# Side-chain swaps in a minibinder against a HIRAN domain-containing protein

The target, a HIRAN domain-containing protein from Microbacteriaceae: MRNIFARQPASSDYPKTDSGSGQLKDYGYDLIPLKKGAVIQLAGSQPHSEVLAGLVSNDTVQAFVAGRTPEEERTDAPMPVRFFVDSRMTPVVGFVPRGLEPVVLEALVRLEKAGRSTRIPATVVSTKNGLRVNLLMGATR

The starting 76-residue minibinder: GYDVNVFSYKDKKDGKNYNVVFVQKGDNAAVFYFDEDNKFVKAYLRIDDDPEGKEVDVDDSDIKDALKLLKKLGYI

Co-folded model of the target and the binder:
Amino acid sequence: MRNIFARQPASSDYPKTDSGSGQLKDYGYDLIPLKKGAVIQLAGSQPHSEVLAGLVSNDTVQAFVAGRTPEEERTDAPMPVRFFVDSRMTPVVGFVPRGLEPVVLEALVRLEKAGRSTRIPATVVSTKNGLRVNLLMGATR
Amino acid sequence: GYDVNVFSYKDKKDGKNYNVVFVQKGDNAAVFYFDEDNKFVKAYLRIDDDPEGKEVDVDDSDIKDALKLLKKLGYI
Repeated sequence: MRNIFARQPASSDYPKTDSGSGQLKDYGYDLIPLKKGAVIQLAGSQPHSEVLAGLVSNDTVQAFVAGRTPEEERTDAPMPVRFFVDSRMTPVVGFVPRGLEPVVLEALVRLEKAGRSTRIPATVVSTKNGLRVNLLMGATR
Repeated sequence: GYDVNVFSYKDKKDGKNYNVVFVQKGDNAAVFYFDEDNKFVKAYLRIDDDPEGKEVDVDDSDIKDALKLLKKLGYI
């Protein structure tokens, strides 16, 4: 199922989670949708459903994402994500989606420069395909 | 429908700004990079929640169909 966009009817293809209907060029170089809740849903969470099952709620959890070592940066290594819960680190709960690592790394740099914890608020959500993790990237601005 | 999230990103290596569009439907997703002139740069595809993904270029037929969809939806 590589082509997730093929043969979609035009009227049914509108994003349900994005209330901004303008063209991408209308957002300019400060391209942030009017909706402030920008989110990155992690990849690879399905094998970690037992860890996630205890954390489904409306409350946020703190996601820990380590910065890359020089070797990891050179090899474009996967970026695993864990939670910090009750003074303990969980096992891996997912990965930053491929292609979004630079976006997450820039957020970590901003947090560090501001003297803030390098943790990203996240929610565990129930989806049709199981439990997933949403990084609340808007909170890192 | 699709979930769409857009991010601004300044690449430290080349000093250029990119618009990064994260589009997903269920466990399938795509990440698109566009330059400041909204010209396609590269994309990544993810199938079935697989964390490995795959970088693709403009000649990939799935990317061409995805770009047509983004244009129809008003994102490009």

The site included a largely nonpolar patch (target I40, L100, P102, V103 and M137), an exposed strand edge at V39, and a loop spanning A43 to Q46 near R132. All structures and binding effects here, however plausible, were predicted rather than measured.

Each candidate was built on and compared with the reference, the best design up to that point. Residues below belong to the binder unless marked as the target's.

## Y2K + Y9H

Y2K + Y9H underperformed the starting design in silico by a wide margin. Loop residue Y2 had rested on target F5, and Y9, in the first strand, on target P102. No reliable pose emerged. Both swaps reduced aromatic surface against a nonpolar partner, so either could have been responsible.

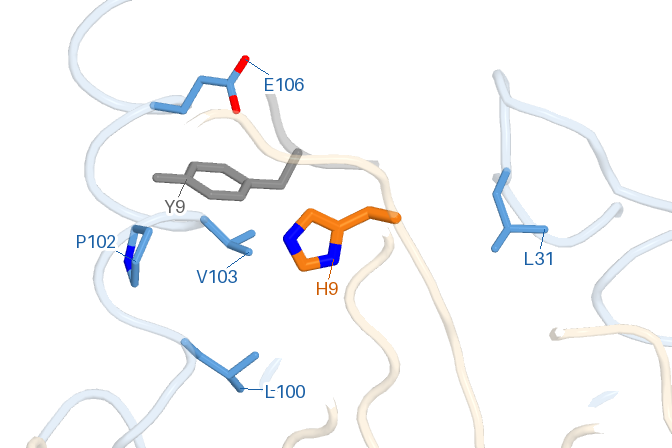
Y9H near target P102, V103 and E106, with the old side chain gray, the new one orange and target residues blue. Here and below, any dashes link polar atoms that lie close in one sampled model; some don't hold up in repeat predictions, and the text doesn't count them.

## D27P + A66L

D27P + A66L also underperformed heavily in silico. Loop residue D27 had formed a salt bridge with target R132, which proline cannot make, and A66, in the helix, had touched target F5. The binder adopted a different pose, with the P27 backbone hydrogen-bonded to target R82 and L66 lacking a steady partner.

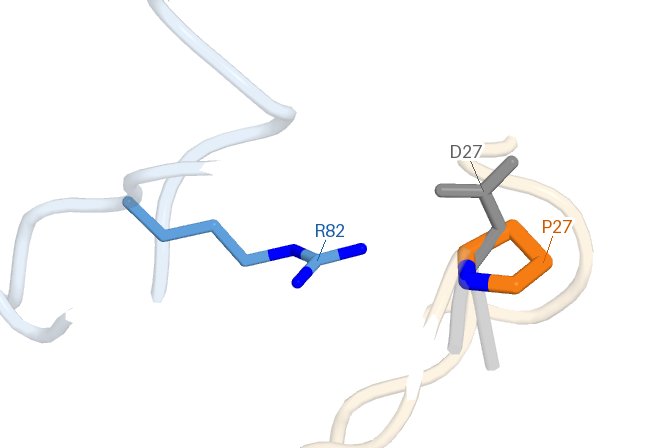
D27P beside target R82.

## Y2F + E36D

Y2F + E36D performed about level with the reference. The two loop positions lost their contacts with target F5 and Y29, respectively, and the pose shifted, separating V4, N28 and A30 from target P15, I4 and F5. These contacts appeared dispensable.

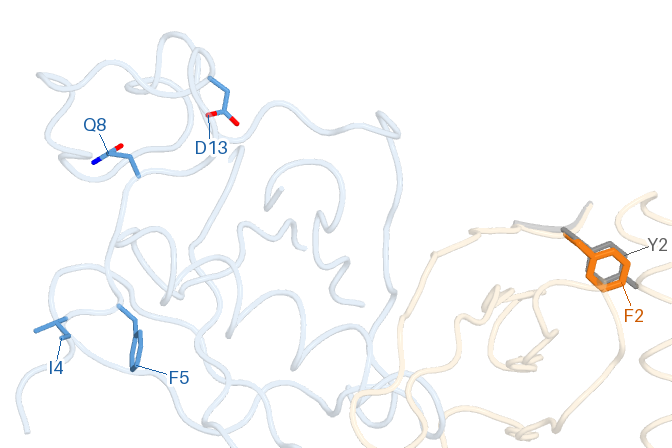
Y2F with target I4, F5, Q8 and D13.

## Y9F + L73Y

Y9F + L73Y made no appreciable difference in silico. F9 still lay against target P102, suggesting that the ring mattered more than the hydroxyl. In the helix, L73 had contacted target Y14 and P15, whereas Y73 only grazed target G20.

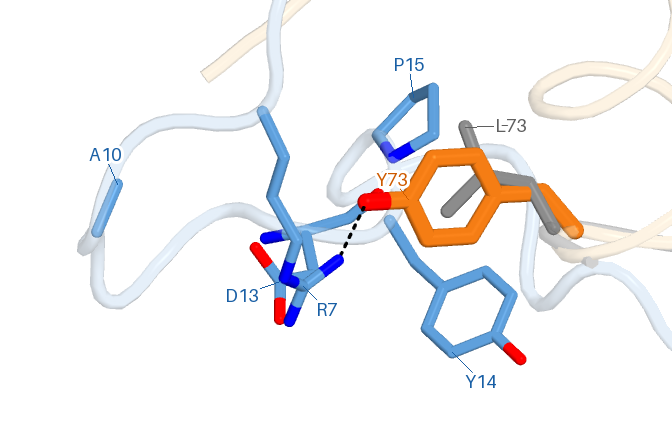
L73Y near target D13, Y14 and P15.

## Y9D + Q24Y

With Y9D + Q24Y, the design greatly underperformed in silico. It had no dependable pose. Aspartate replaced the ring on target P102 with a charge near target E106, while tyrosine removed the second-strand amide that had hydrogen-bonded to target Q41. Either was a plausible cause.

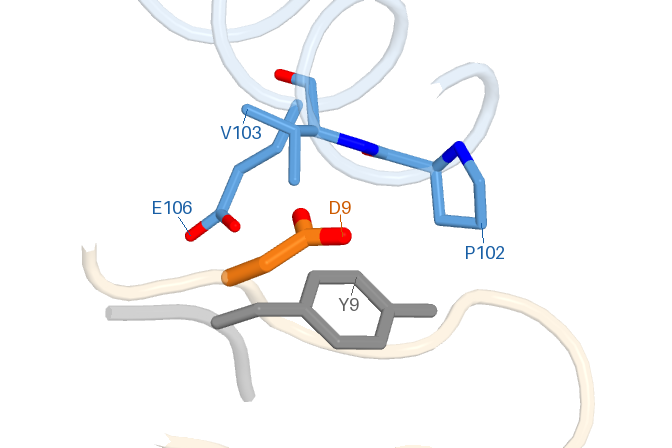
Y9D with target P102, V103 and E106.

## N19R + G26E

N19R + G26E outperformed the reference in silico and replaced it. In the second strand, N19 had only brushed target G28, and R19 found no steady partner. Loop residue G26 had made little contact, but E26 formed a salt bridge with target K128. That pairing may have driven the gain, although neither swap was tested alone. Meanwhile V4, F34 and D62 lost contacts with target P15, L24 and N3.

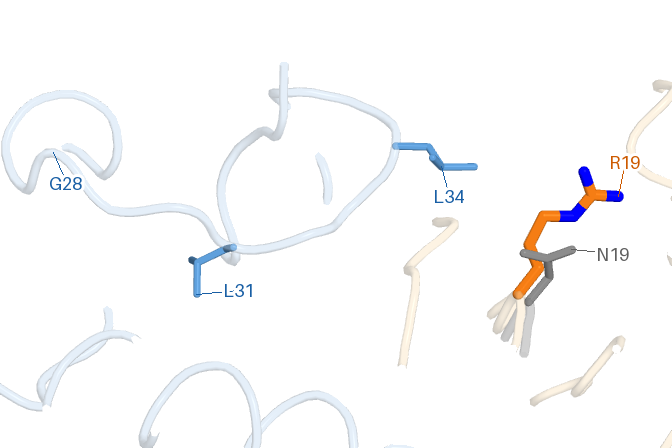
N19R near target G28, L31 and L34.

## A30V

A30V alone outperformed the new reference in silico and was carried forward. By then this third-strand position had no steady target contact, and valine added none, so contacts did not explain the gain. Valine's preference for β-strands may have helped the binder's own fold.

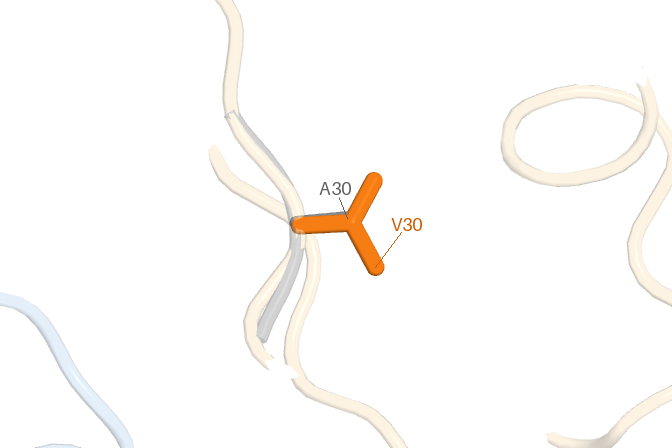
A30V, with no target residue close enough to be drawn.

## Y9H + E26L

The Y9H + E26L candidate underperformed severely in silico. No convincing pose was found. Histidine again put a smaller, more polar ring at the position facing target P102, and leucine could not keep the salt bridge to target K128. Their effects could not be separated.

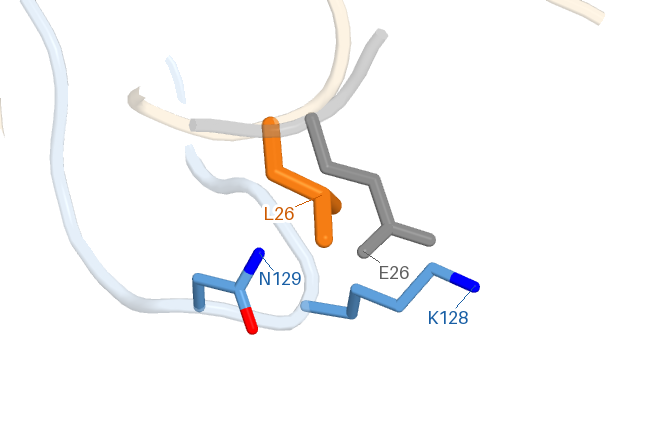
E26L beside target K128 and N129.

## D49L

D49L, a single swap, left the design far underperforming the reference in silico. Loop residue D49 had hydrogen-bonded to the backbone of target G44, S45 and Q46 and formed a salt bridge with target R132. Leucine offers neither side-chain hydrogen bonds nor charge, which probably explained why no credible pose remained.

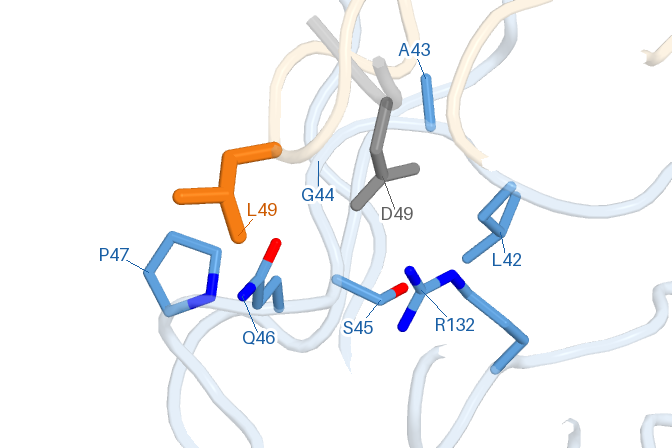
D49L with the target's L42 to P47 loop and R132.

## E26H

E26H underperformed sharply in silico. It removed the acid paired with target K128, and the pose became uncertain. Because glycine had been tolerated here in the starting design, the missing salt bridge may not have been the whole reason: a bulky side chain without negative charge may fit this loop poorly.

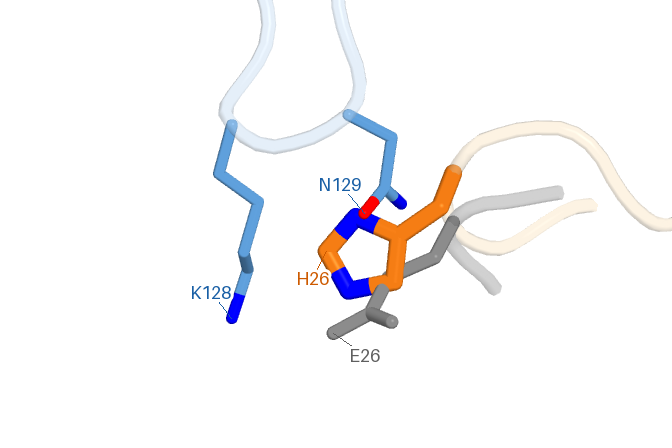
E26H beside target K128 and N129.

## N5G + Y44I

Together, N5G + Y44I underperformed by a large margin in silico. The complex had no well-defined pose. N5, in the first strand, had hydrogen-bonded to the backbone of target V39, and Y44, in the fourth, had covered target R98 and G99. Glycine may have loosened the strand, and isoleucine lacks tyrosine's flat face.

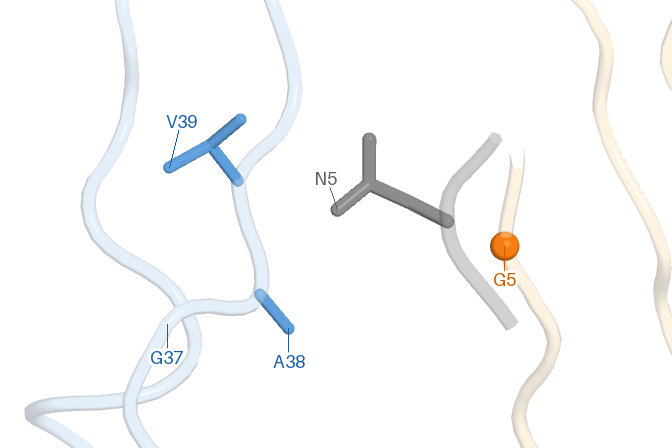
N5G with target G37, A38 and V39.

## Y44A + G74Y

Y44A + G74Y greatly underperformed in silico. Alanine removed the ring lying on target R98 and G99, while tyrosine added bulk to a loop that had skimmed target G22, Q23 and L24. Lost packing, crowding or both could have accounted for the absence of a reliable pose.

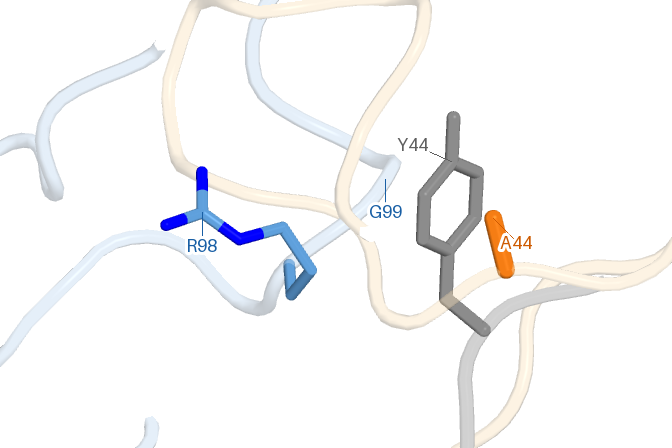
Y44A with target R98 and G99.

## F34D

F34D roughly matched the reference in silico and was not kept. The third-strand phenylalanine touched target L24 in this comparison, though that contact had come and gone. Aspartate made no steady contact, and D65 gained one with target F5. Tolerance of so drastic a swap suggested that the L24 contact contributed little.

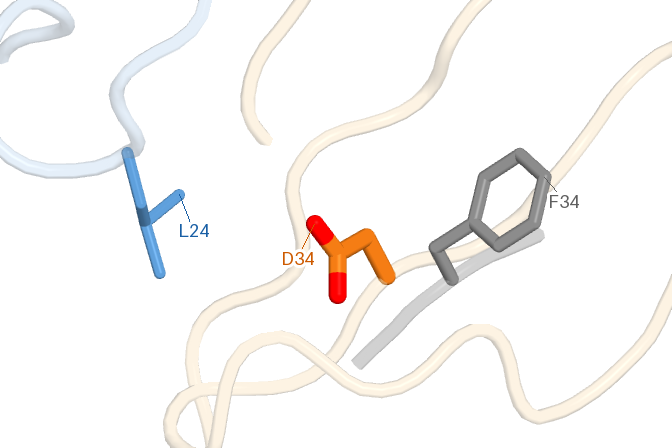
F34D beside target L24.

## F7N + S8E

The neighboring first-strand swaps F7N + S8E underperformed heavily in silico. F7 had nestled among target P33, A38, I40, V103 and M137, while S8 had hydrogen-bonded to the backbone of target G28 and touched target Y29. No trustworthy pose survived. A small amide would fill that nonpolar pocket poorly, though the larger, charged glutamate may also have interfered.

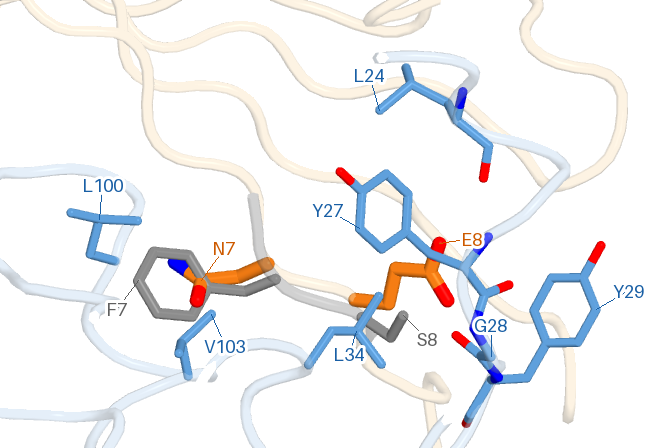
F7N + S8E near target Y27, G28, Y29, L100 and V103.

## F7N + Y44L

F7N + Y44L likewise fell far behind, underperforming in silico. It removed both the ring in the nonpolar pocket and the ring over target R98 and G99, and gave no settled pose. Every candidate altering F7 or Y44 had lost heavily, but always with a second swap, so the case for each stayed circumstantial.

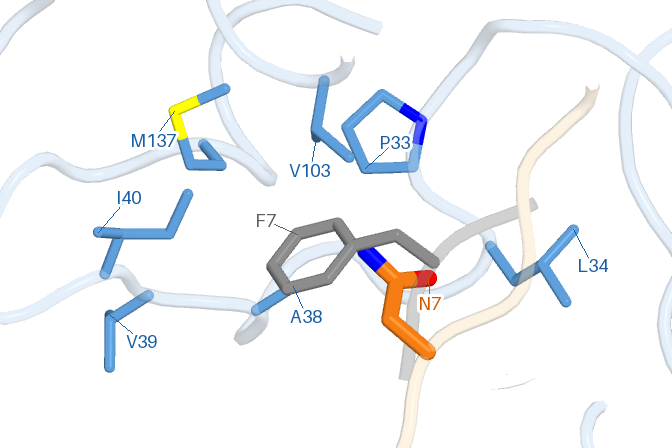
F7N among target P33, A38, I40, V103 and M137.

## D49Q

On its own, D49Q underperformed drastically in silico. Glutamine can hydrogen-bond, but it is longer than aspartate and neutral, and no dependable pose resulted. Taken with D49L, this suggested that the target's G44 to Q46 backbone and R132 called for a short, negatively charged side chain, with polarity alone being insufficient.

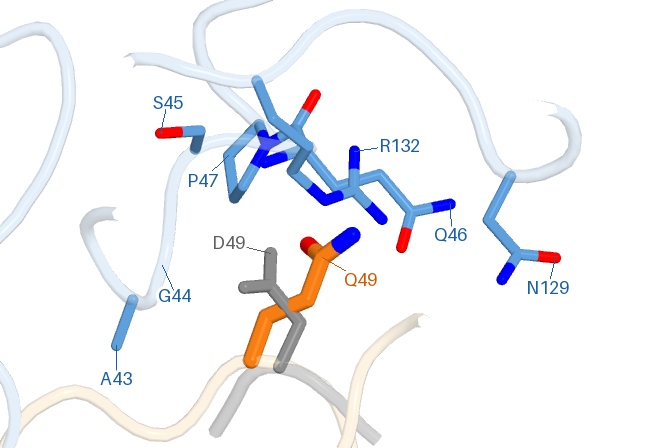
D49Q with target G44, S45, Q46 and R132.

## Y33W + R46Q

Y33W + R46Q outperformed the reference in silico and was adopted. In the third strand, W33 kept tyrosine's hydrogen bond to the backbone of target G99 and added packing against target P102. In the fourth, R46 had leaned on target A43, whereas Q46 only brushed target A43 and P97. The larger ring was a plausible source of the gain, but removing a positive charge may also have helped.

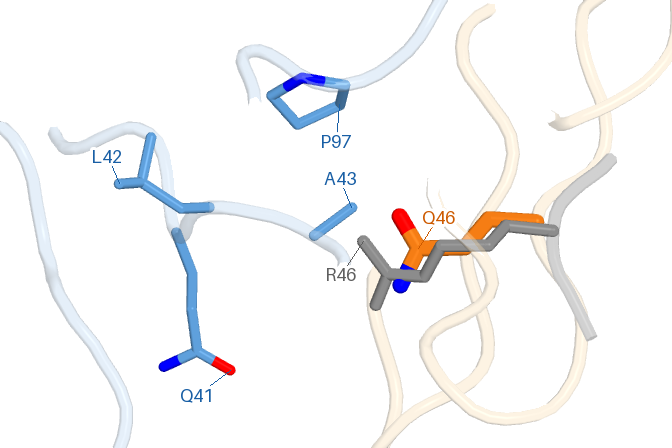
R46Q near target Q41, A43 and P97.

## The final design

The best design overall carried N19R + G26E + A30V + Y33W + R46Q: GYDVNVFSYKDKKDGKNYRVVFVQKEDNAVVFWFDEDNKFVKAYLQIDDDPEGKEVDVDDSDIKDALKLLKKLGYI

It far outperformed the starting design in silico, with a confidently predicted interface. That model included a salt bridge from K12 to target E106, but the pairing of E26 with target K128 was no longer among its steady contacts.

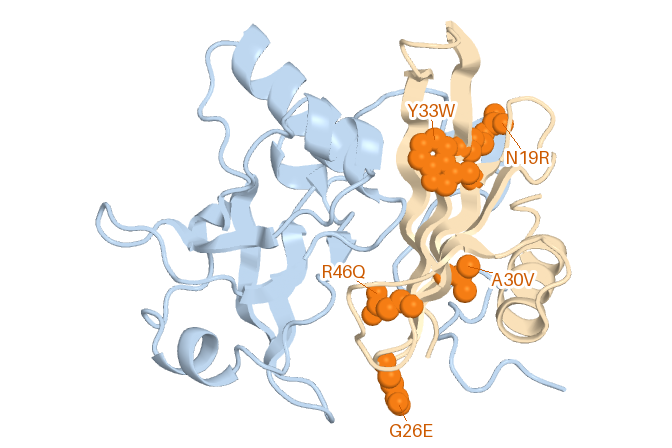
The final complex, with the target pale blue, the binder pale orange and side chains that differ from the start as orange spheres.

## What the predictions favored for this target

The clearest preference was for aspartate at binder position 49, against the target's G44 to Q46 backbone and R132. Glutamate was favored over histidine at 26, and valine over alanine at 30, away from direct contact.

Paired swaps pointed, less firmly, to aromatic side chains: phenylalanine at 7 in the nonpolar pocket, tyrosine or phenylalanine at 9 and tryptophan at 33 against target P102, and tyrosine at 44 over target R98 and G99. V20, F22 and V31 completed the nonpolar core of the interface but were never varied. Around it, the best model retained N5 on the target's V39 backbone, Q24 with target Q41, and D27 with target R132.

Contacts with target F5, P15 and L24 appeared more forgiving. The predictions argued against neutral replacements for D49, histidine or possibly leucine at 26, and smaller or more polar side chains in place of the rings at 7, 9 and 44.